# Fitting a nanobody to a helical face of caspase-1

A tyrosine stands out from a helix of caspase-1 from the Notothenioid fish family Nototheniidae, with a leucine and several acidic side chains nearby. All three binding loops (CDRs) of the starting nanobody reach its ring.

Target sequence: MGNVPENVPAEDEIPAEDRVPAEDRVPGGDRMPADQRLSGSVRTQFIDRVSQAVLDQLLDKLLEREAITYSEMTSARVKPQFEKAREVVDTVQRKGAAACRVLIDALREIDPYLYRELDLS

Starting nanobody: EVQLVESGGGLVQPGGSLRLSCAASGRISRTSPGGWYRQAPGKGRELVAGIENKEEEIGYADSVKGRFTISRDNAKNTLYLQMNSLRPEDTAVYYCAFLVRRREGGLRRNRFYWGQGTLVTVSS

This is the structural model for those sequences.
């Protein structure tokens, strides 16, 4: 069994940069969590406006940062543009605020125009 | 470093079959996910099939379901794609990829490794 990788950590480990940053926690805890920032009209506009090329890059970033699993990426990646967009946003929302933060940060890097149009700052 | 070498592409008539292989060298976990992608001329690279950890965690593009089967042989560090009932629209360069977890700057990150591609042509 010399090829068994004992160094593969559990899927539930979260790198420090995936935690909600301190600037998202104002005194009294009023800052809206990242998952709430992706709901409502922002969710609708994301689905309507994001391109297929950007979605594929977002999936790569979400995988790189371990915000989603390979199976979750595969499920979304094989879908047509609008179904893919819906699945991307709904997957990170189901996984919680940390995963949503990774998506928002990745969108800022990959499509800063859409990021700005969605007012995700 | 991880290197991937695809083989098994070629020219085949519609309705035919091919089996692609992707031999991985270097340090790859038996749990590293892998997949097959394809790129037709003038189009983007699309996911054809992916496999994570176990064969029970397999996903296929709708256009290949029931015709293509992904599998892996962990003893040989090899990923396979069995392609049956081939159609002209399956013509593409097929690439394999593995997602490998690495330590980078004290953090663990995933990184894609890609093969060089193997051409599949389905034509009369």
């Amino acid at each position: 069994m010399g090829n068994v990788p004992e160094n593969v950590p559990a899927e539930d480990e979260i790198p420090a940069e995936d935690r909600v940053p301190a600037e998202d926690r104002v005194p009294g805890g009023d800052r809206m969590p990242a998952d709430q920032r992706l709901s409502g009209s922002v969710r609708t506009q994301f689905i309507d406006r994001v391109s297929q090329a950007v979605l594929d890059q977002l999936l790569d970033k979400l995988l790189e940062r371990e915000a989603i699993t390979y199976s979750e990426m595969t499920s979304a990646r094989v879908k047509p543009q609008f179904e893919k967009a819906r699945e991307v946003v709904d997957t990170v929302q189901r996984k919680g605020a940390a995963a949503c933060r990774v998506l928002i940060d990745a969108l800022r890097e990959i499509d800063p125009y859409l990021y700005r149009e969605l007012d995700l700052s | 470093e991880v290197q991937l070498v695809e083989s098994g592409g070629g020219l085949v008539q519609p309705g035919g079959s091919l089996r692609l292989s992707c031999a991985a060298s270097g340090r790859i976990s038996r749990t590293s996910p892998g997949g097959w992608y394809r790129q037709a001329p003038g189009k983007g690279r699309e996911l054809v099939a992916g496999i994570e950890n176990k064969e029970e965690e397999i996903g296929y593009a709708d256009s290949v379901k029931g015709r293509f089967t992904i599998s892996r042989d962990n003893a040989k560090n090899t990923l396979y794609l069995q392609m049956n009932s081939l159609r002209p629209e399956d013509t593409a360069v097929y690439y394999c990829a593995f997602l490998v977890r690495r330590r980078e700057g004290g953090l663990r990150r995933n990184r894609f490794y890609w093969g060089q591609g193997t051409l599949v042509t389905v034509s009369s």

Every structure and binding outcome here is computed rather than measured. Residues are numbered sequentially along each chain, with no antibody numbering scheme.

The tyrosine is target Y70. Binder residues P33, E52 and L99 rest against it, and binder Y37 forms a hydrogen bond with it. CDR3 also covers target D60, L63, E64 and E66, while the binder's framework residue L47 lies against target T74, R77 and V78. Each variant is made from the best design so far, called the template, and compared with it.

## CDR1, CDR2 and the base of CDR3

The first swap is R to I at position 30, in CDR1, where the arginine has no lasting contact with the target. It appears to have no real effect on predicted binding, and the template stays. The binder moves somewhat, but the isoleucine finds no partner either. Trading a charge for a hydrocarbon probably matters little when neither reaches the target.

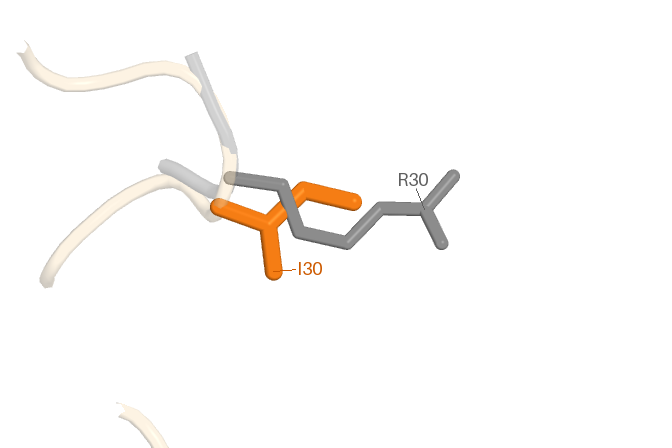
R to I at position 30 is shown with the old side chain in gray and the new in orange, with no target residue (blue in other close-ups) near enough to draw. In every panel, a dashed line is a polar contact in that particular model; the text follows the consensus of the predictions, so the two can differ.

The next variant pairs I to F at position 51 with F to N at position 112. In CDR2, I51 only grazes target Y70, while F112 in CDR3 lies against target D60 and L63. Predicted affinity falls sharply relative to the template, and neither swap is kept. No reliable bound arrangement emerges. A small, polar asparagine would be a poor cover for a leucine, but the added bulk at position 51 could also be responsible.

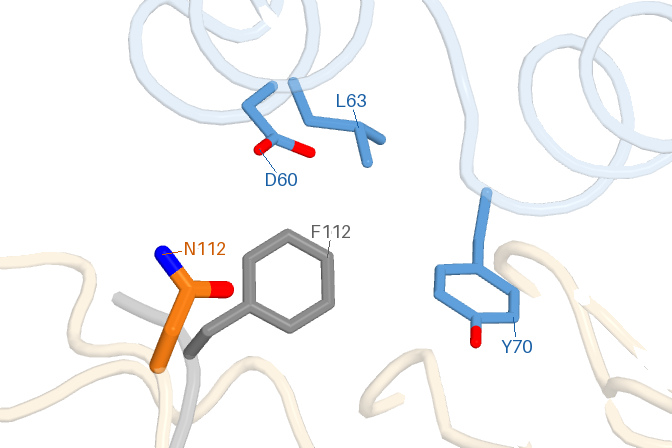
F to N at position 112 is overlaid on the template's pose, with target D60, L63 and Y70.

Now take E to L at position 57, where the CDR2 glutamate just brushes target S71. Predicted affinity for the target: worsened, so the glutamate stays. The leucine makes no stable contact, the binder shifts, and binder E52 loses a hydrogen bond to target S71. A polar residue may suit this edge better, perhaps by helping to position the rest of the loop.

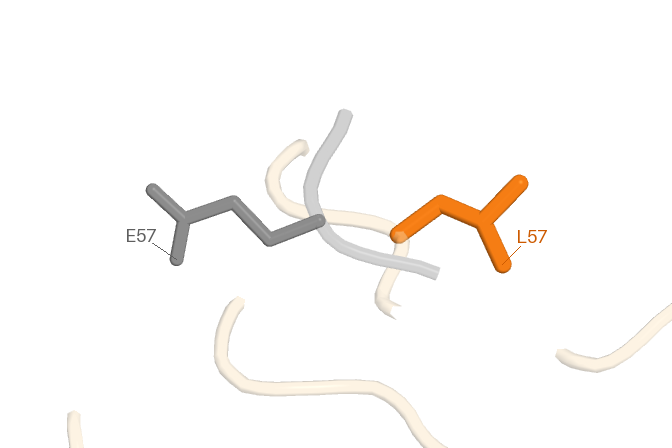
E to L at position 57 is shown with no target residue close enough to draw.

## CDR3 against target L63 and E64

Consider N to K at position 110. This asparagine forms a hydrogen bond to the backbone of target L63, pairs its own backbone with that of target E64, and rests against E64 and E66. The swap appears to impair predicted binding severely and is dropped. The variant cannot be placed on the target with confidence. Lysine looks attractive beside glutamates, but the likely need here is a short amide that meets the backbone at the right distance and angle.

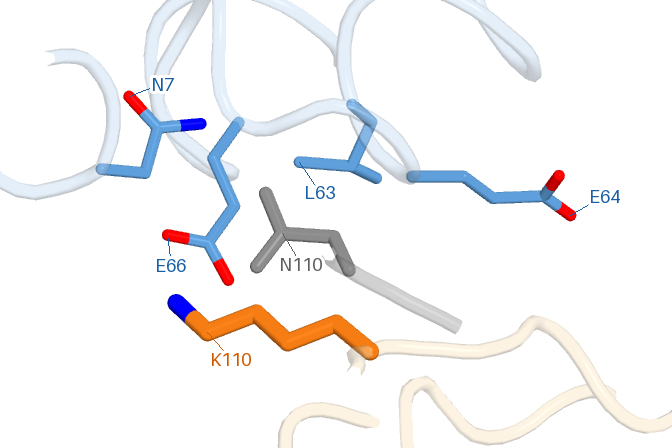
N to K at position 110 is shown with target L63, E64 and E66.

Another CDR3 swap is L to V at position 99, where the leucine touches both target L63 and Y70. For this variant, predicted affinity rises, and it becomes the template. Valine keeps the same partners as the binder settles into an adjusted pose. The contacts alone do not explain the gain, though a shorter hydrophobic side chain may let the surfaces fit more comfortably.

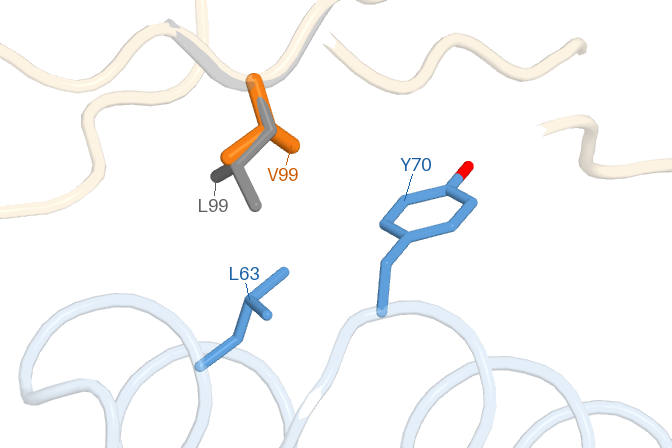
L to V at position 99 is shown beside target L63 and Y70.

## CDR1 at target Y70, and the outer reach of CDR3

With V99 in place, a variant combines P to I at position 33 and R to W at position 109. The proline sits against target Y70. The arginine forms a salt bridge with target E17, but also lies against the similarly charged target R65. Modelled affinity for the target: much worsened, and the template is unchanged. There is no trustworthy pose to inspect. Isoleucine may crowd the tyrosine, or tryptophan, which cannot form the salt bridge, may fit poorly; the pair does not separate these possibilities.

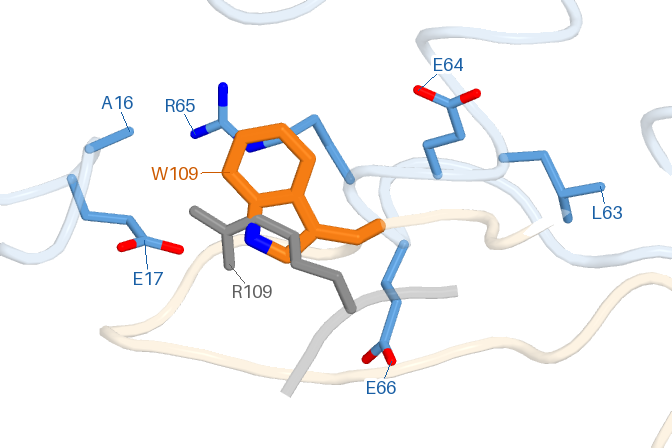
R to W at position 109 is overlaid on the template's pose, near target E17, E64, R65 and E66.

Next come P to G at position 33 and G to S at position 34. Both old residues meet target Y70, the proline by packing and the glycine through a backbone hydrogen bond. Together the swaps appear to improve predicted binding greatly, and both enter the template.

Binder G33 now only skims Y70, while S34 retains the backbone hydrogen bond. As the pose adjusts, binder N110 gains packing against target L63, and binder R109 loses its salt bridge to target E17. Removing the rigid proline ring may give the loop room to settle around the tyrosine, but the credit belongs to the pair.

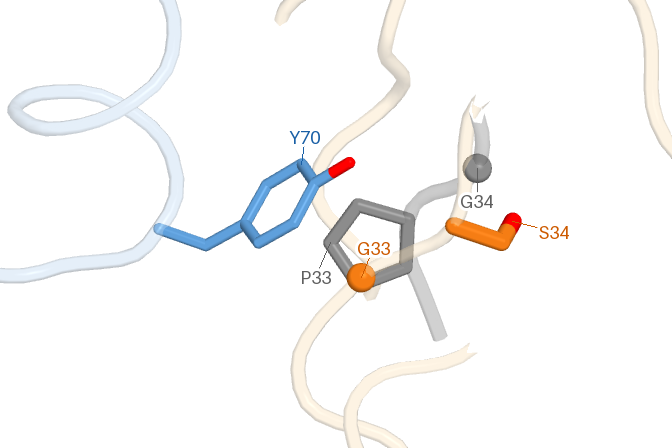
P to G at position 33 and G to S at position 34 are shown with target Y70.

Farther out on CDR3, the swap is L to Y at position 107. The leucine lies along a target loop at E13, I14 and P15. Expected affinity stays level with the template, which keeps its leucine. Tyrosine covers the same residues and adds a hydrogen bond to the backbone of I14. An exposed hydrogen bond often gains little because it replaces one with water, which may be the case here.

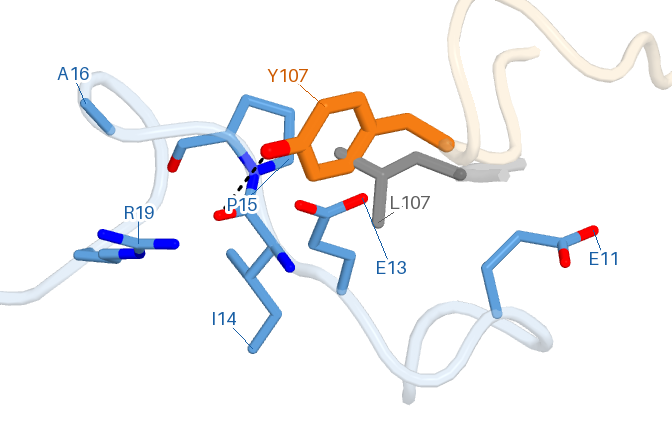
L to Y at position 107 is shown along target E13, I14 and P15.

The following variant joins E to D at position 52 with L to G at position 107. The glutamate rests on target Y70, and the leucine on target E13, I14 and P15. Predicted affinity for the target: maintained, with neither swap carried forward. In the shifted pose, aspartate still meets Y70, while glycine gives up the leucine's contacts and merely grazes target A10. That loop packing may be dispensable, unless the two swaps offset each other.

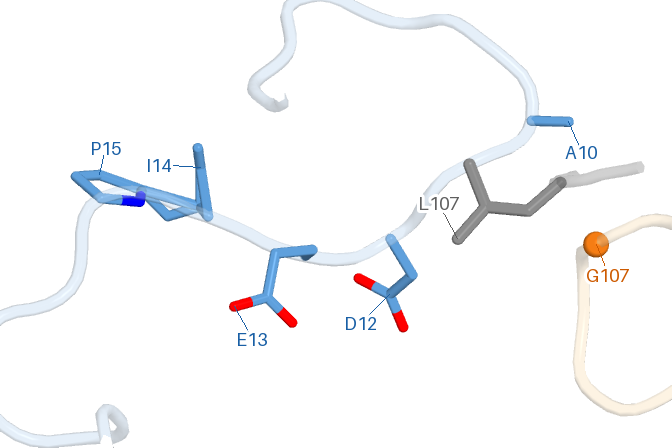
L to G at position 107 is shown with target A10, E13, I14 and P15.

Now combine S to H at position 34 with F to L at position 112. The serine's backbone bonds to target Y70, and the phenylalanine covers target D60 and L63. The pair appears to impair predicted binding and is set aside. Histidine preserves the backbone hydrogen bond, and binder G35 adds another to Y70 as the pose moves, but the leucine makes only glancing contact with target D60, L63 and E64. Lost aromatic packing is a plausible cause and fits the earlier variant with asparagine at 112, although neither variant changes that position alone.

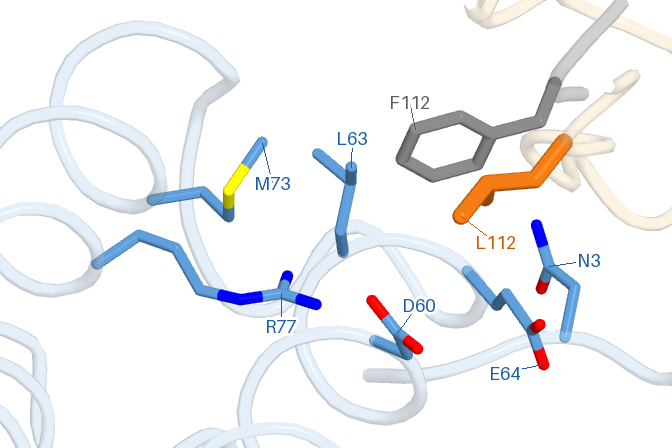
F to L at position 112 is shown near target D60, L63 and E64.

The next swap is G to H at position 33, where the glycine scarcely meets target Y70. For this variant, predicted affinity falls steeply, so glycine remains. No dependable complex is obtained. The likely difficulty is that a histidine ring needs space the target's tyrosine already occupies.

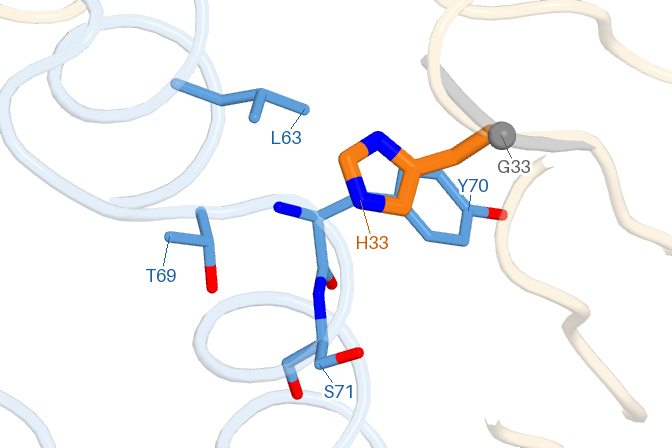
G to H at position 33 is overlaid on the template's pose, with target L63, T69, Y70 and S71.

Back in CDR3, take L to P at position 107, again replacing the leucine that lies on target E13, I14 and P15. Computed affinity for the target: essentially maintained, and the template stands. The binder shifts, and proline holds no persistent contact. Since even a residue that restricts the backbone is tolerated, this part of the loop probably contributes little.

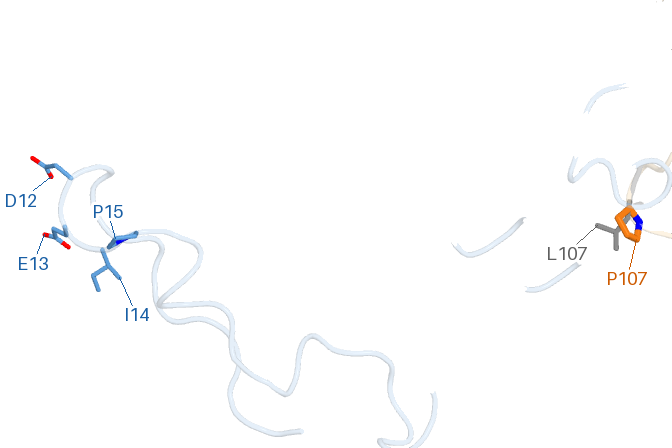
L to P at position 107 is shown beside target D12, E13, I14 and P15.

In CDR1, G to F at position 33 puts an aromatic ring where glycine lightly touches target Y70. The swap appears to impair predicted binding heavily and is not kept. The modelling yields no convincing placement. Aromatic rings can stack favorably, but only when there is room. With a nonpolar ring faring like the polar histidine, size or backbone shape is a likelier cause than polarity.

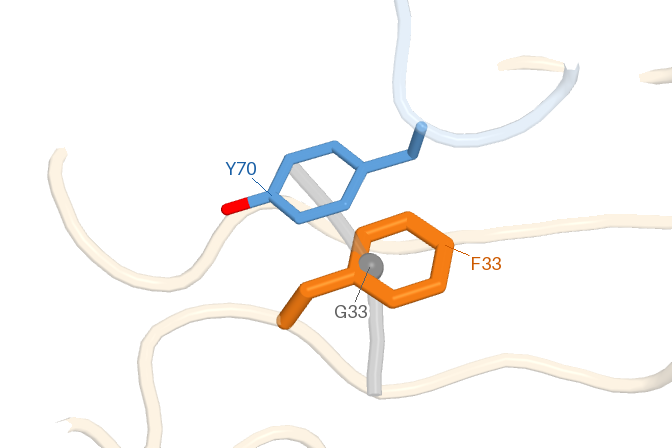
G to F at position 33 is shown next to target Y70.

Then comes L to G at position 107 on its own, removing the side chain that covers target E13, I14 and P15. Predicted affinity stays level, and the template is retained. The pose moves and the glycine has no regular partner. This supports the inference that packing on the target loop is optional, and suggests that aspartate at binder position 52 is also close to neutral in the earlier pair.

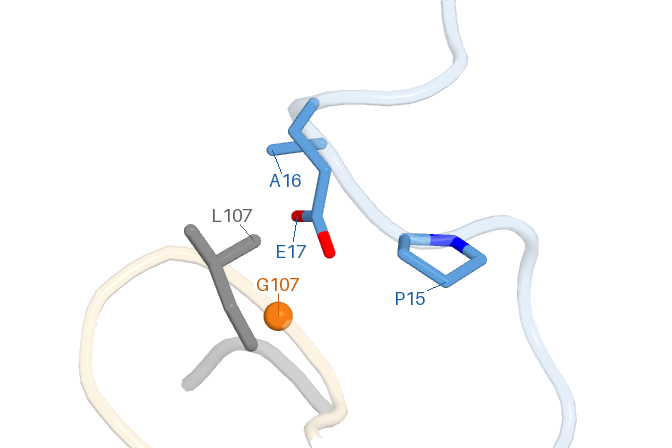
L to G at position 107 is shown with target P15, A16 and E17.

With G to Y at position 33, a ring bearing a hydroxyl replaces the glycine at the fringe of target Y70. Predicted affinity for the target: greatly worsened, so the template keeps G33. The new tyrosine lies against target Y70, S71 and T74 and forms a hydrogen bond with S71, but the binder sits in a different pose. The ring probably cannot fit the template's arrangement, and its new contacts do not seem to repay the move.

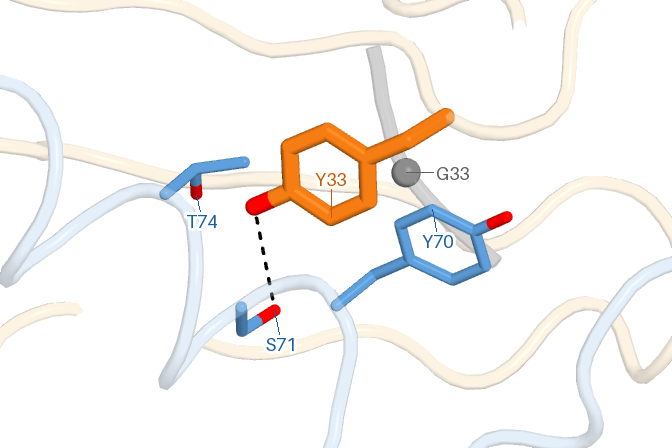
G to Y at position 33 is shown with target Y70, S71 and T74.

On the outer stretch of CDR3, G to D at position 105 replaces a glycine that just reaches target D12. The swap appears to leave predicted binding about the same and is not adopted. The pose shifts, and the aspartate makes no sustained contact. Neighboring acids might be expected to repel, but these loops probably have room to stay apart.

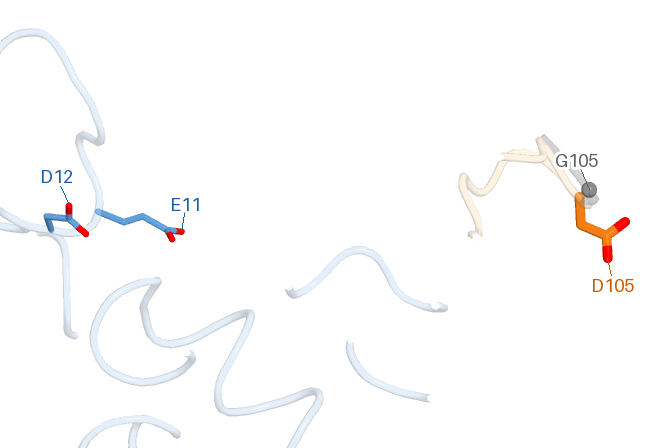
G to D at position 105 is shown near target E11 and D12.

## The whole interface

The best design overall carries L to V at position 99, P to G at position 33 and G to S at position 34. Its predicted binding is far better than that of the starting nanobody, and its interface is modelled with confidence.

Final nanobody: EVQLVESGGGLVQPGGSLRLSCAASGRISRTSGSGWYRQAPGKGRELVAGIENKEEEIGYADSVKGRFTISRDNAKNTLYLQMNSLRPEDTAVYYCAFVVRRREGGLRRNRFYWGQGTLVTVSS

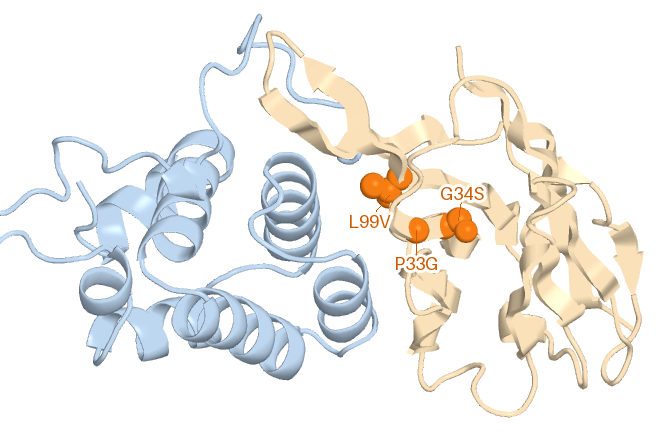
The final complex shows the target in pale blue and the binder in pale orange, with side chains that differ from the start as orange spheres.

The predictions favor a close, uncrowded fit around target Y70 and L63. On the binder, that means a compact hydrophobic valine at 99, and glycine at 33 together with serine at 34, whose backbone bonds to Y70. They also favor asparagine at 110, bonded to the target backbone at L63 and E64, and probably an aromatic ring at 112 over target D60 and L63. Glutamate is preferred to leucine at 57, where it forms a hydrogen bond with target S71 in the final design. In the framework, Y37 rests on target R77 and L47 on target T74, R77 and V78, though no swap tests their importance.

Binder positions 30, 105 and 107 tolerate the swaps tried, and 52 seems to accept either acid. What the predictions advise against is a bulky side chain at 33, lysine at 110 despite the acidic surroundings, and, less certainly, giving up the ring at 112.